A nanobody against ribosomal protein uL29

The target is large ribosomal subunit protein uL29 from Candidatus Gottesmanbacteria bacterium: MKRKDFQNLRQKEEGELNTLLSSLDKEVVKLNLNIKMRKEKNTSAIESKKKDIARILTILKERQLKNGKIS

The starting nanobody, numbered sequentially along its chain, is: DVQLVESGGGLVQPGGSLRLSCAYSGSVSRLRIADWYRQAPGKERELVAGIMSVNYNSADSTNYADSVKGRFTISRDSAKNTVYLQMNSLKPEDTAVYYCNALLEVSGVNRFYWGQGTQVTVSS

Structure prediction before any mutation:
Amino acid sequence: MKRKDFQNLRQKEEGELNTLLSSLDKEVVKLNLNIKMRKEKNTSAIESKKKDIARILTILKERQLKNGKIS
Amino acid sequence: DVQLVESGGGLVQPGGSLRLSCAYSGSVSRLRIADWYRQAPGKERELVAGIMSVNYNSADSTNYADSVKGRFTISRDSAKNTVYLQMNSLKPEDTAVYYCNALLEVSGVNRFYWGQGTQVTVSS
């Protein structure tokens, strides 16, 4: 993830956040597979990706709360 | 078509228990966020409990409003496409319409959906 895109995460539209979420999901799957196959021992990369996923989900939840009045 | 339907509300005495269900339907591949909100007459809607699924290999993250912590438990059963709110030790101040709100993945796209709500009334 480019630093510019990460720093501007809260400004991205929902479609862009969905695209980032899909990309991060795929990266976590790949890293987990590499660890399971003993090709990668560094778990900090996975934890960093999981934190990015959690940030995106948190932003989406915060937007929903602000717009979630029943109409 | 995706729909969320709440059920399990009703009239209960103080100290009683209810289990609310939020069933989601349609071609849903994944649940990412599920939240229970409530709104009492004349009050703003408030978040009661939430569950977040960061990835398949991690346990869900849960959170609760201070007013319900220790009494309410959010959970889910993916096989049944249902989110639950177990409400124990109910008090009159828990009286409200309870709403389910979920971020669901359908055809690779995550979108929020709301249920229509279910009334919970705690009265002696």

Every structure and binding effect here is a computed prediction, not a measurement.

Step 1. We begin with arginine in place of the binder's Met52 in CDR2 and tyrosine in place of Val109 in CDR3. Honestly, this mutant looks like an improvement in predicted binding, and it becomes our reference, the design to beat. Arg52 gives up methionine's contact with the target's Leu57, while Tyr109 lies against target Gly15 and Asn18, where valine only brushed Asn18. The binder's Tyr37 and Asn101 also gain hydrogen bonds to target Lys61. The ring's larger surface may help, but the swaps share the credit.

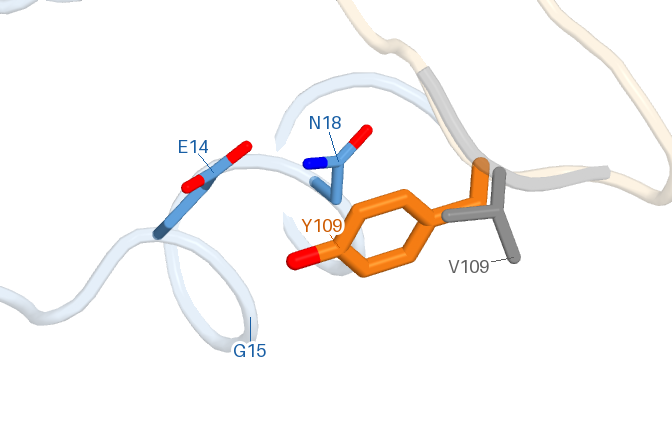
Tyrosine in place of Val109 near target Glu14, Gly15 and Asn18, with the old side chain gray, the new one orange and target residues blue. Only one of the repeated predictions is pictured each time, with dashes for its possible hydrogen bonds; a bond that most other predictions lack is treated as absent in the text.

Step 2. Next is serine in place of Asn110 in CDR3. Predicted effect on affinity: beneficial, so this is the new reference. The backbone hydrogen bond to target Asn18 survives, asparagine's additional bond goes, and the binder's Val54 picks up target Ala54. The backbone bond may be the one that matters.

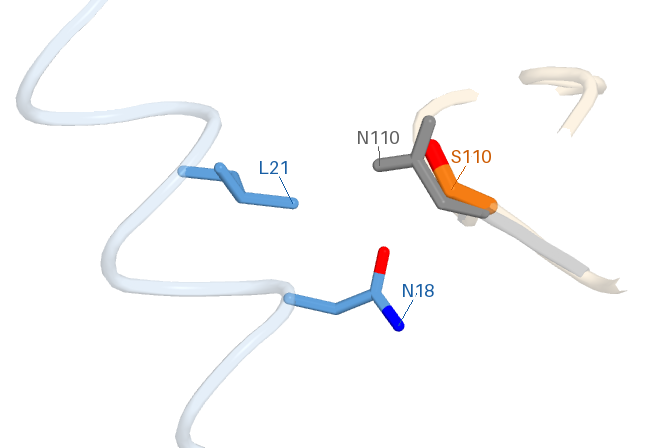
Serine in place of Asn110, beside target Asn18 and Leu21.

Step 3. We examine binding with alanine in place of Val106 in CDR3, and the prediction is parity with the reference, which stays. Neither side chain holds a lasting contact with the target, so trimming it presumably costs nothing.

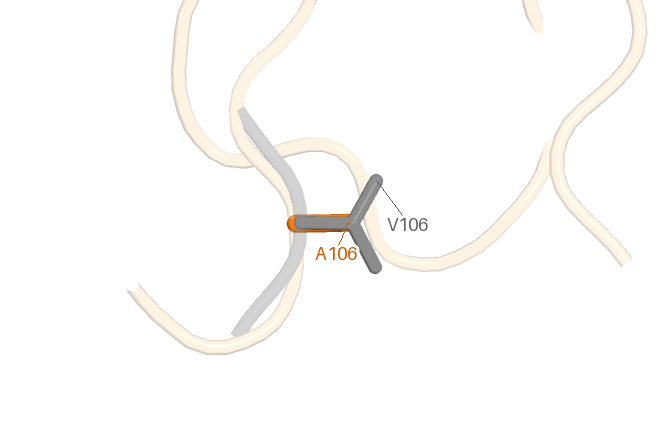
Alanine in place of Val106, with no target residue close enough to draw.

Step 4. Now take proline in place of Ser110. Honestly, the modelled mutant looks like a step backward. Proline rests against target Asn18 but loses the backbone hydrogen bond, and neighbouring Tyr109 leaves target Glu14 and Gly15. Proline has no backbone NH to donate and restricts the loop's shape; either could explain the loss.

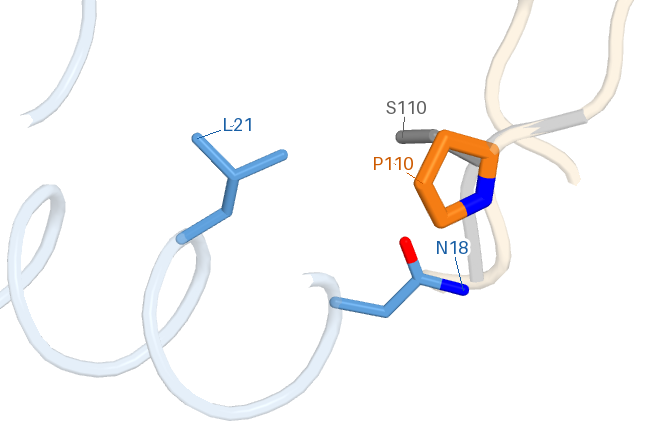
Proline in place of Ser110, beside target Asn18 and Leu21.

Step 5. In CDR2, we have glutamine in place of Asn55. Effect on affinity: none expected, and the reference stands. The longer amide keeps contact with target Lys50, hydrogen-bonds to it and reaches target Val28. But the binder's Ser58 loses its own bond to Lys50, so this looks like an even trade.

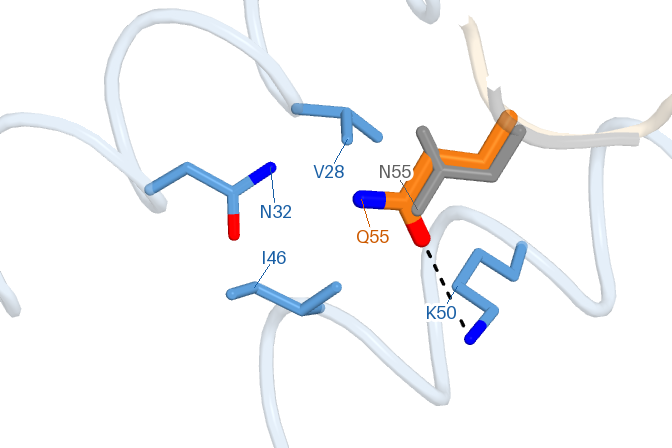
Glutamine in place of Asn55, among target Val28, Asn32, Ile46 and Lys50.

Step 6. With leucine in place of Asp35 in CDR1, the computed result for binding is a large loss relative to the reference. Aspartate forms a salt bridge with target Lys61, whereas the leucine variant cannot be placed reliably on the target. Leucine is similar in size but offers the lysine no countercharge, which suggests this pairing anchors the complex.

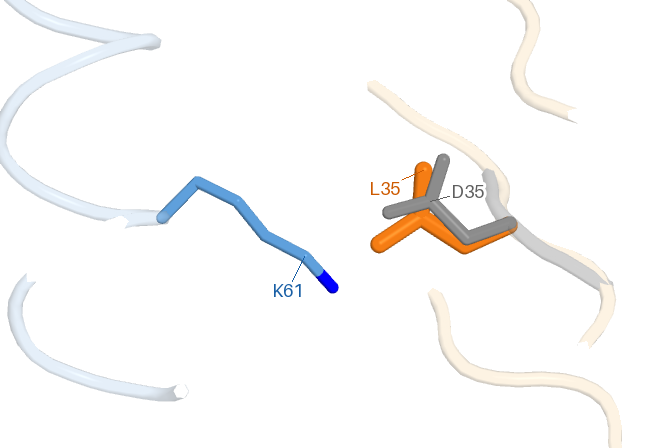
Leucine in place of Asp35 near target Lys61, laid onto the earlier design's pose.

Step 7. Here we combine lysine in place of Asp35 with glutamate in place of Val54 in CDR2. Honestly, the prediction looks like a big step backward, and no dependable complex emerges. Lysine would face target Lys61 with a like charge, while glutamate would put a charge where valine nestles against target Lys50, Ile53 and Ala54. Losing Asp35 could suffice, so we cannot judge the glutamate separately.

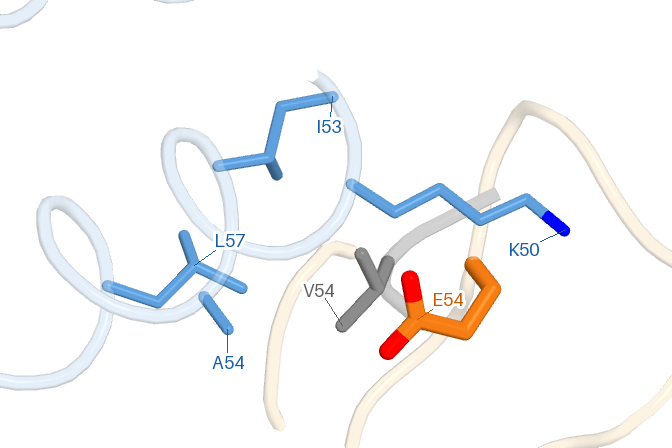
Glutamate in place of Val54 near target Lys50, Ile53, Ala54 and Leu57, laid onto the earlier design's pose.

Step 8. Consider glycine in place of Asn101 in CDR3. Predicted effect on affinity: strongly detrimental. Asparagine hydrogen-bonds to target Lys61 and Gln64, and glycine, with no side chain, holds neither. The binder's Leu103 and Trp114 find new contacts with target leucines, but these apparently cannot replace that polar pairing.

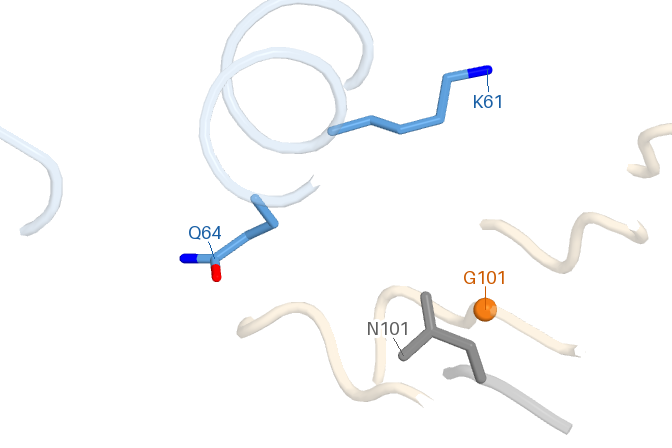
Glycine in place of Asn101, near target Lys61 and Gln64.

Step 9. We test serine in place of Glu105 and histidine in place of Tyr109, both in CDR3, and binding is predicted to fall below the reference. Serine removes a negative charge close to target Asp25, which ought to help. Histidine, though, only grazes target Asn18, where tyrosine covered Glu14, Gly15 and Asn18. That lost coverage is the likelier cause, although neither swap is isolated.

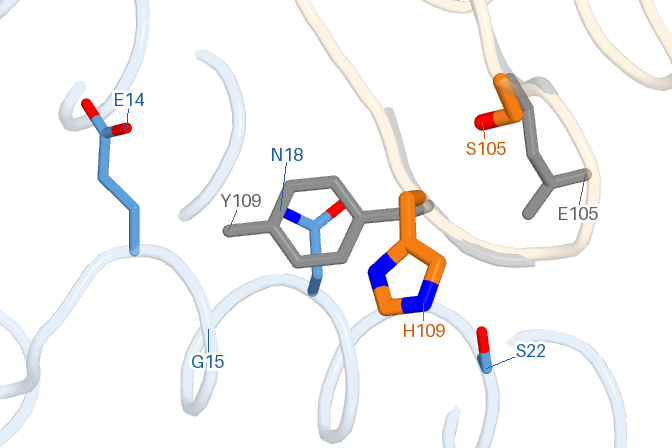
Histidine in place of Tyr109 and serine in place of Glu105, with target Glu14, Gly15, Asn18 and Ser22.

Step 10. Back in CDR2, we put phenylalanine in place of Tyr56. Honestly, the mutant looks like a wash in the model, and we leave it behind. Both rings lean on target Val29, so the hydroxyl seems dispensable.

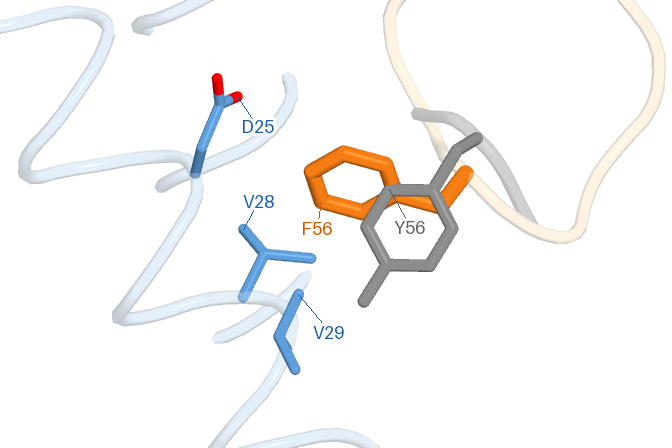
Phenylalanine in place of Tyr56, near target Asp25, Val28 and Val29.

Step 11. Then comes methionine in place of Arg30 in CDR1. Effect on affinity: none expected, so we keep the arginine. Its salt bridge to target Asp25 gives way to a glancing contact. Why is that tolerated? Perhaps because the binder's Arg32 also pairs with Asp25.

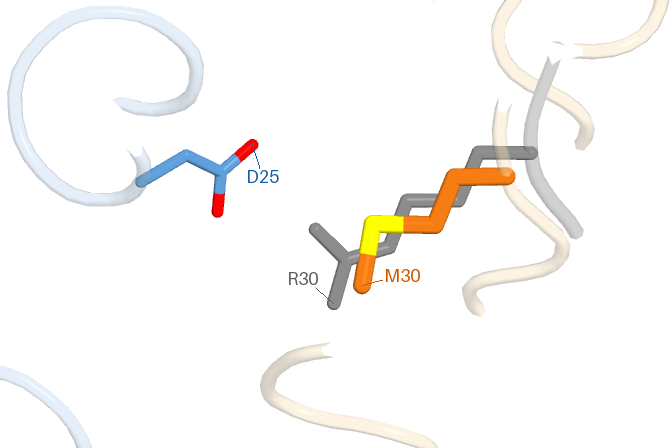
Methionine in place of Arg30, beside target Asp25.

Step 12. This CDR2 variant has aspartate in place of Arg52, tryptophan in place of Ser53, glutamate in place of Asn55 and glutamine in place of Asn57. Its modelled binding shows a loss relative to the reference. Positions 52, 53 and 57 skim the target before and after, while Glu55 drops the contact with target Lys50. The binder's Tyr37 and Asn101 lose their hydrogen bonds to target Lys61, and Ser58 loses its bond to Lys50. New contacts from Tyr56 apparently fail to compensate, and we cannot single out a swap.

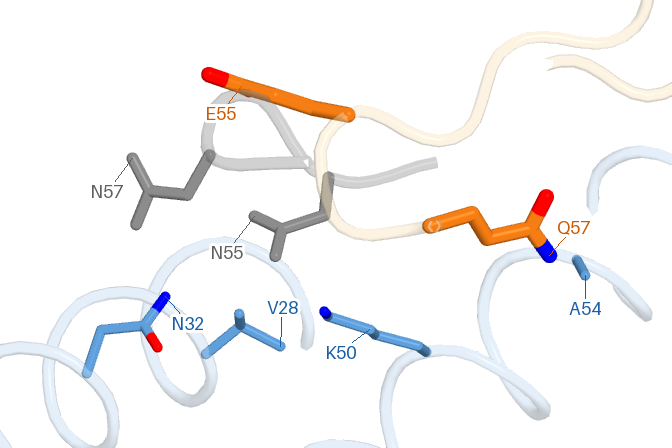
Glutamate in place of Asn55 and glutamine in place of Asn57, with target Val28, Asn32, Lys50 and Ala54.

Step 13. Now we have glycine in place of Asn55, arginine in place of Glu105, valine in place of Tyr109 and asparagine in place of Ser110. Honestly, predicted binding takes a step backward. Arg105 forms a salt bridge with target Asp25, and Asn110 engages target Asn18, Leu21 and Ser22. But Val109 loses hold of the target, Gly55 only brushes target Lys50, and the binder shifts, breaking Arg30's salt bridge and the bonds from Tyr37 and Asn101 to target Lys61. Local gains seem to come at the expense of contacts elsewhere.

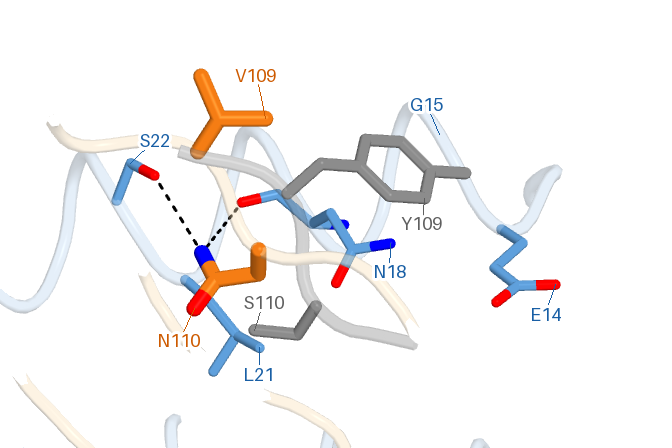
Asparagine in place of Ser110 and valine in place of Tyr109, with target Glu14, Gly15, Asn18, Leu21 and Ser22.

Step 14. Take glycine in place of Asn55, proline in place of Tyr56, arginine in place of Glu105 and alanine in place of Val106. Predicted effect on affinity: beneficial, and all four enter the new reference. Gly55 and Pro56 let go of target Lys50 and Val29, and Ala106 remains out of contact. Arg105 turns repulsion from target Asp25 into a salt bridge, the binder's Ser58 settles against Lys50, and Gly108's backbone bonds to target Ser22. Charge reversal is an appealing explanation, but it is not isolated, and step 13 shows that it does not guarantee a gain.

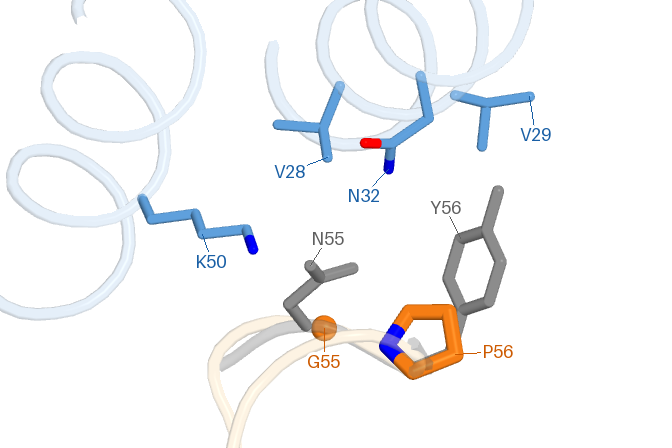
Glycine in place of Asn55 and proline in place of Tyr56, with target Val28, Val29, Asn32 and Lys50.

Step 15. We examine tyrosine in place of Asn57, methionine in place of Arg105, tyrosine in place of Ser110 and asparagine in place of Phe112 in CDR3. Computed binding falls far below the reference, with no trustworthy placement. Methionine cannot form the salt bridge to target Asp25, and asparagine lacks the ring that lies across target Leu60, Lys61 and Gln64. Tyr110 might also crowd target Asn18. Any of these could contribute.

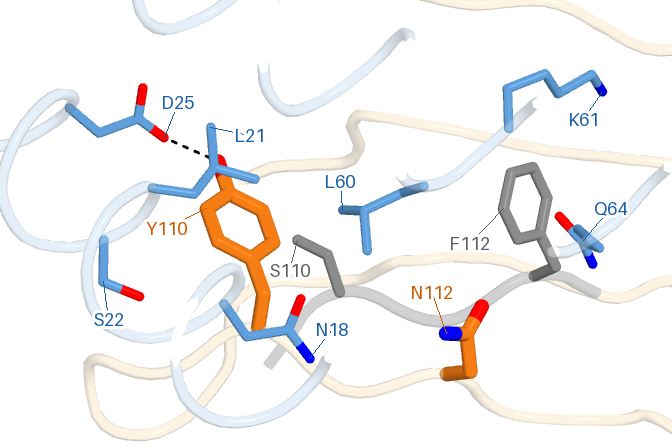
Tyrosine in place of Ser110 and asparagine in place of Phe112, with target Asn18, Leu21, Leu60, Lys61 and Gln64.

Step 16. Next come tyrosine in place of Arg52, leucine in place of Asn57, lysine in place of Arg105 and isoleucine in place of Phe112. Honestly, the model suggests a big step backward, and the docking is uncertain. Positions 52 and 57 had only marginal contacts, and lysine keeps the positive charge. That makes the loss of the flat ring against target Leu60, Lys61 and Gln64 a suspect, though an unproven one.

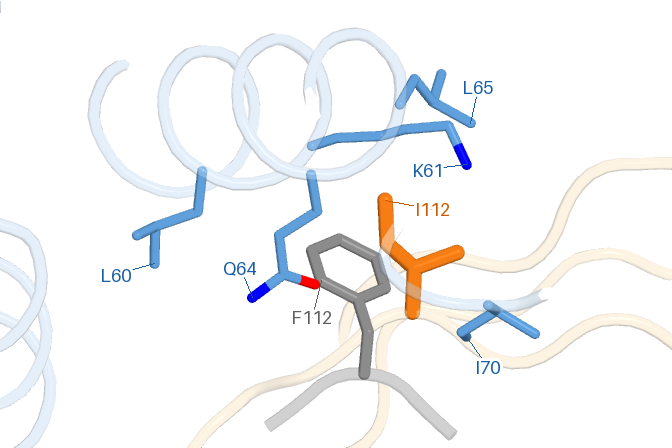
Isoleucine in place of Phe112, among target Leu60, Lys61, Gln64, Leu65 and Ile70.

Step 17. Here we put isoleucine in place of Arg32 in CDR1, serine in place of Tyr109, aspartate in place of Ser110 and tryptophan in place of Phe112. Expected effect on affinity: strongly detrimental, with no credible complex. Arg32 both bridges to target Asp25 and lies along target Leu21 and Leu57; isoleucine could supply only the greasy part. Serine removes the ring from target Asn18, aspartate adds charge beside it, and tryptophan may be too bulky. We cannot apportion the damage.

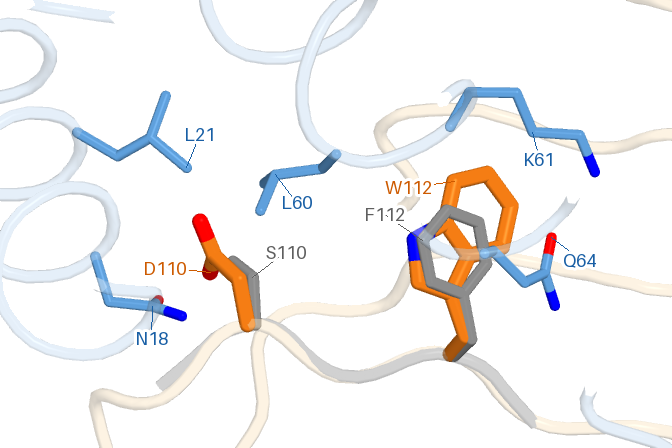
Tryptophan in place of Phe112 and aspartate in place of Ser110 near target Asn18, Leu21, Leu60, Lys61 and Gln64, laid onto the earlier design's pose.

Step 18. For tyrosine in place of Asn101 with leucine in place of Ser110, the binding prediction is a large loss relative to the reference. The variant finds no convincing position. Tyrosine probably cannot reproduce asparagine's hydrogen bonds to target Lys61 and Gln64, which fits step 8, and leucine may disturb the backbone bond to target Asn18.

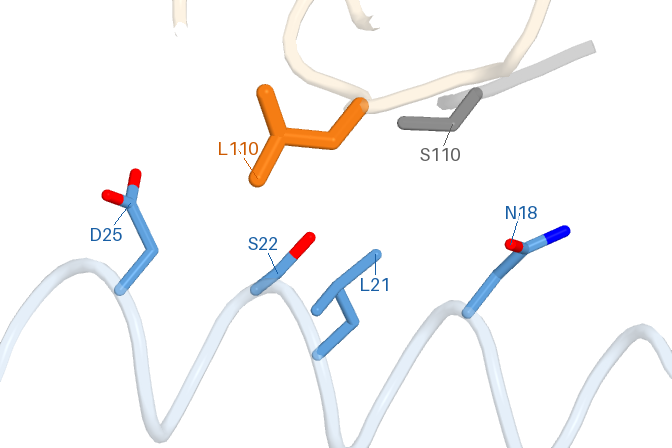
Leucine in place of Ser110, near target Asn18, Leu21, Ser22 and Asp25.

Step 19. Take glutamate in place of Arg32 and arginine in place of Leu103 in CDR3. Honestly, this looks like a big step backward in predicted binding, with the complex left unresolved. Glutamate would repel target Asp25, its predecessor's partner, and arginine would bring charge toward target Leu57 and Leu60, which leucine lightly contacts. Both are plausible causes.

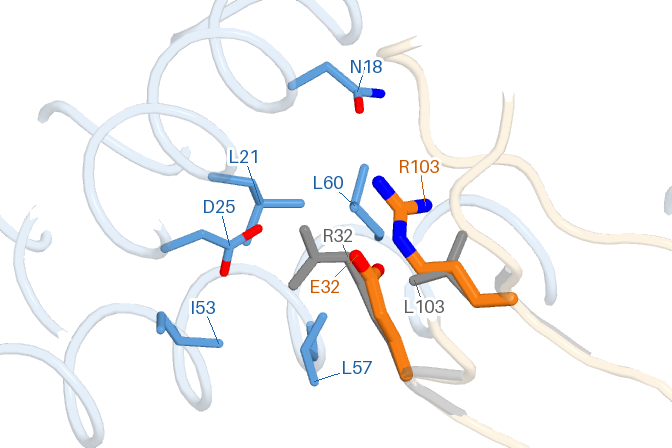
Glutamate in place of Arg32 and arginine in place of Leu103 near target Leu21, Asp25, Leu57 and Leu60, laid onto the earlier design's pose.

The best design is the reference from step 14, carrying Arg52, Gly55, Pro56, Arg105, Ala106, Tyr109 and Ser110. It is predicted to bind far better than the start, with a confidently modelled interface.

Its sequence is: DVQLVESGGGLVQPGGSLRLSCAYSGSVSRLRIADWYRQAPGKERELVAGIRSVGPNSADSTNYADSVKGRFTISRDSAKNTVYLQMNSLKPEDTAVYYCNALLRASGYSRFYWGQGTQVTVSS

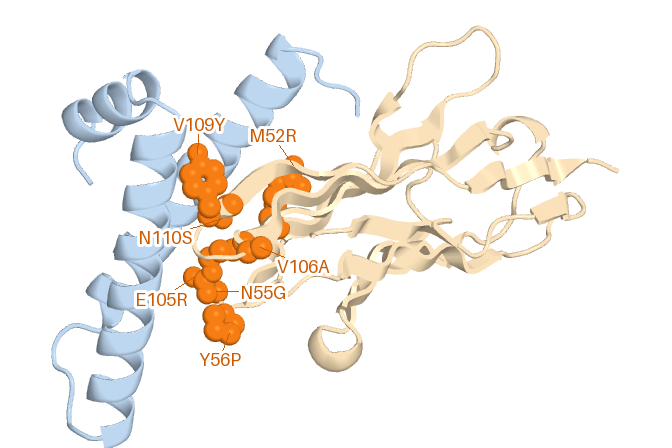
The whole final complex, with the target pale blue, the binder pale orange and side chains that differ from the start as orange spheres.

So what does this helical surface want? Most clearly, the predictions favor polar partners for target Lys61: the negative charge of the binder's Asp35, and the amide of Asn101, which also reaches target Gln64, with support from Tyr37. Around target Asp25 they favor positive charge from Arg32 and Arg105, though that evidence comes from combined swaps; Arg30 appears replaceable.

With the same caveat, they favor Phe112's ring against target Leu60, Lys61 and Gln64, and Tyr109's against target Asn18. Position 110 does best with a small serine that keeps the backbone bond to Asn18. The binder's Ile33 and Val54 provide nonpolar contact around target Ile53, Ala54 and Leu57, while positions 55, 56 and 106 have latitude.

The predictions argue against removing the partners of target Lys61, putting proline at binder position 110, or setting like charges face to face. An added contact seems to help only when the rest of the interface holds.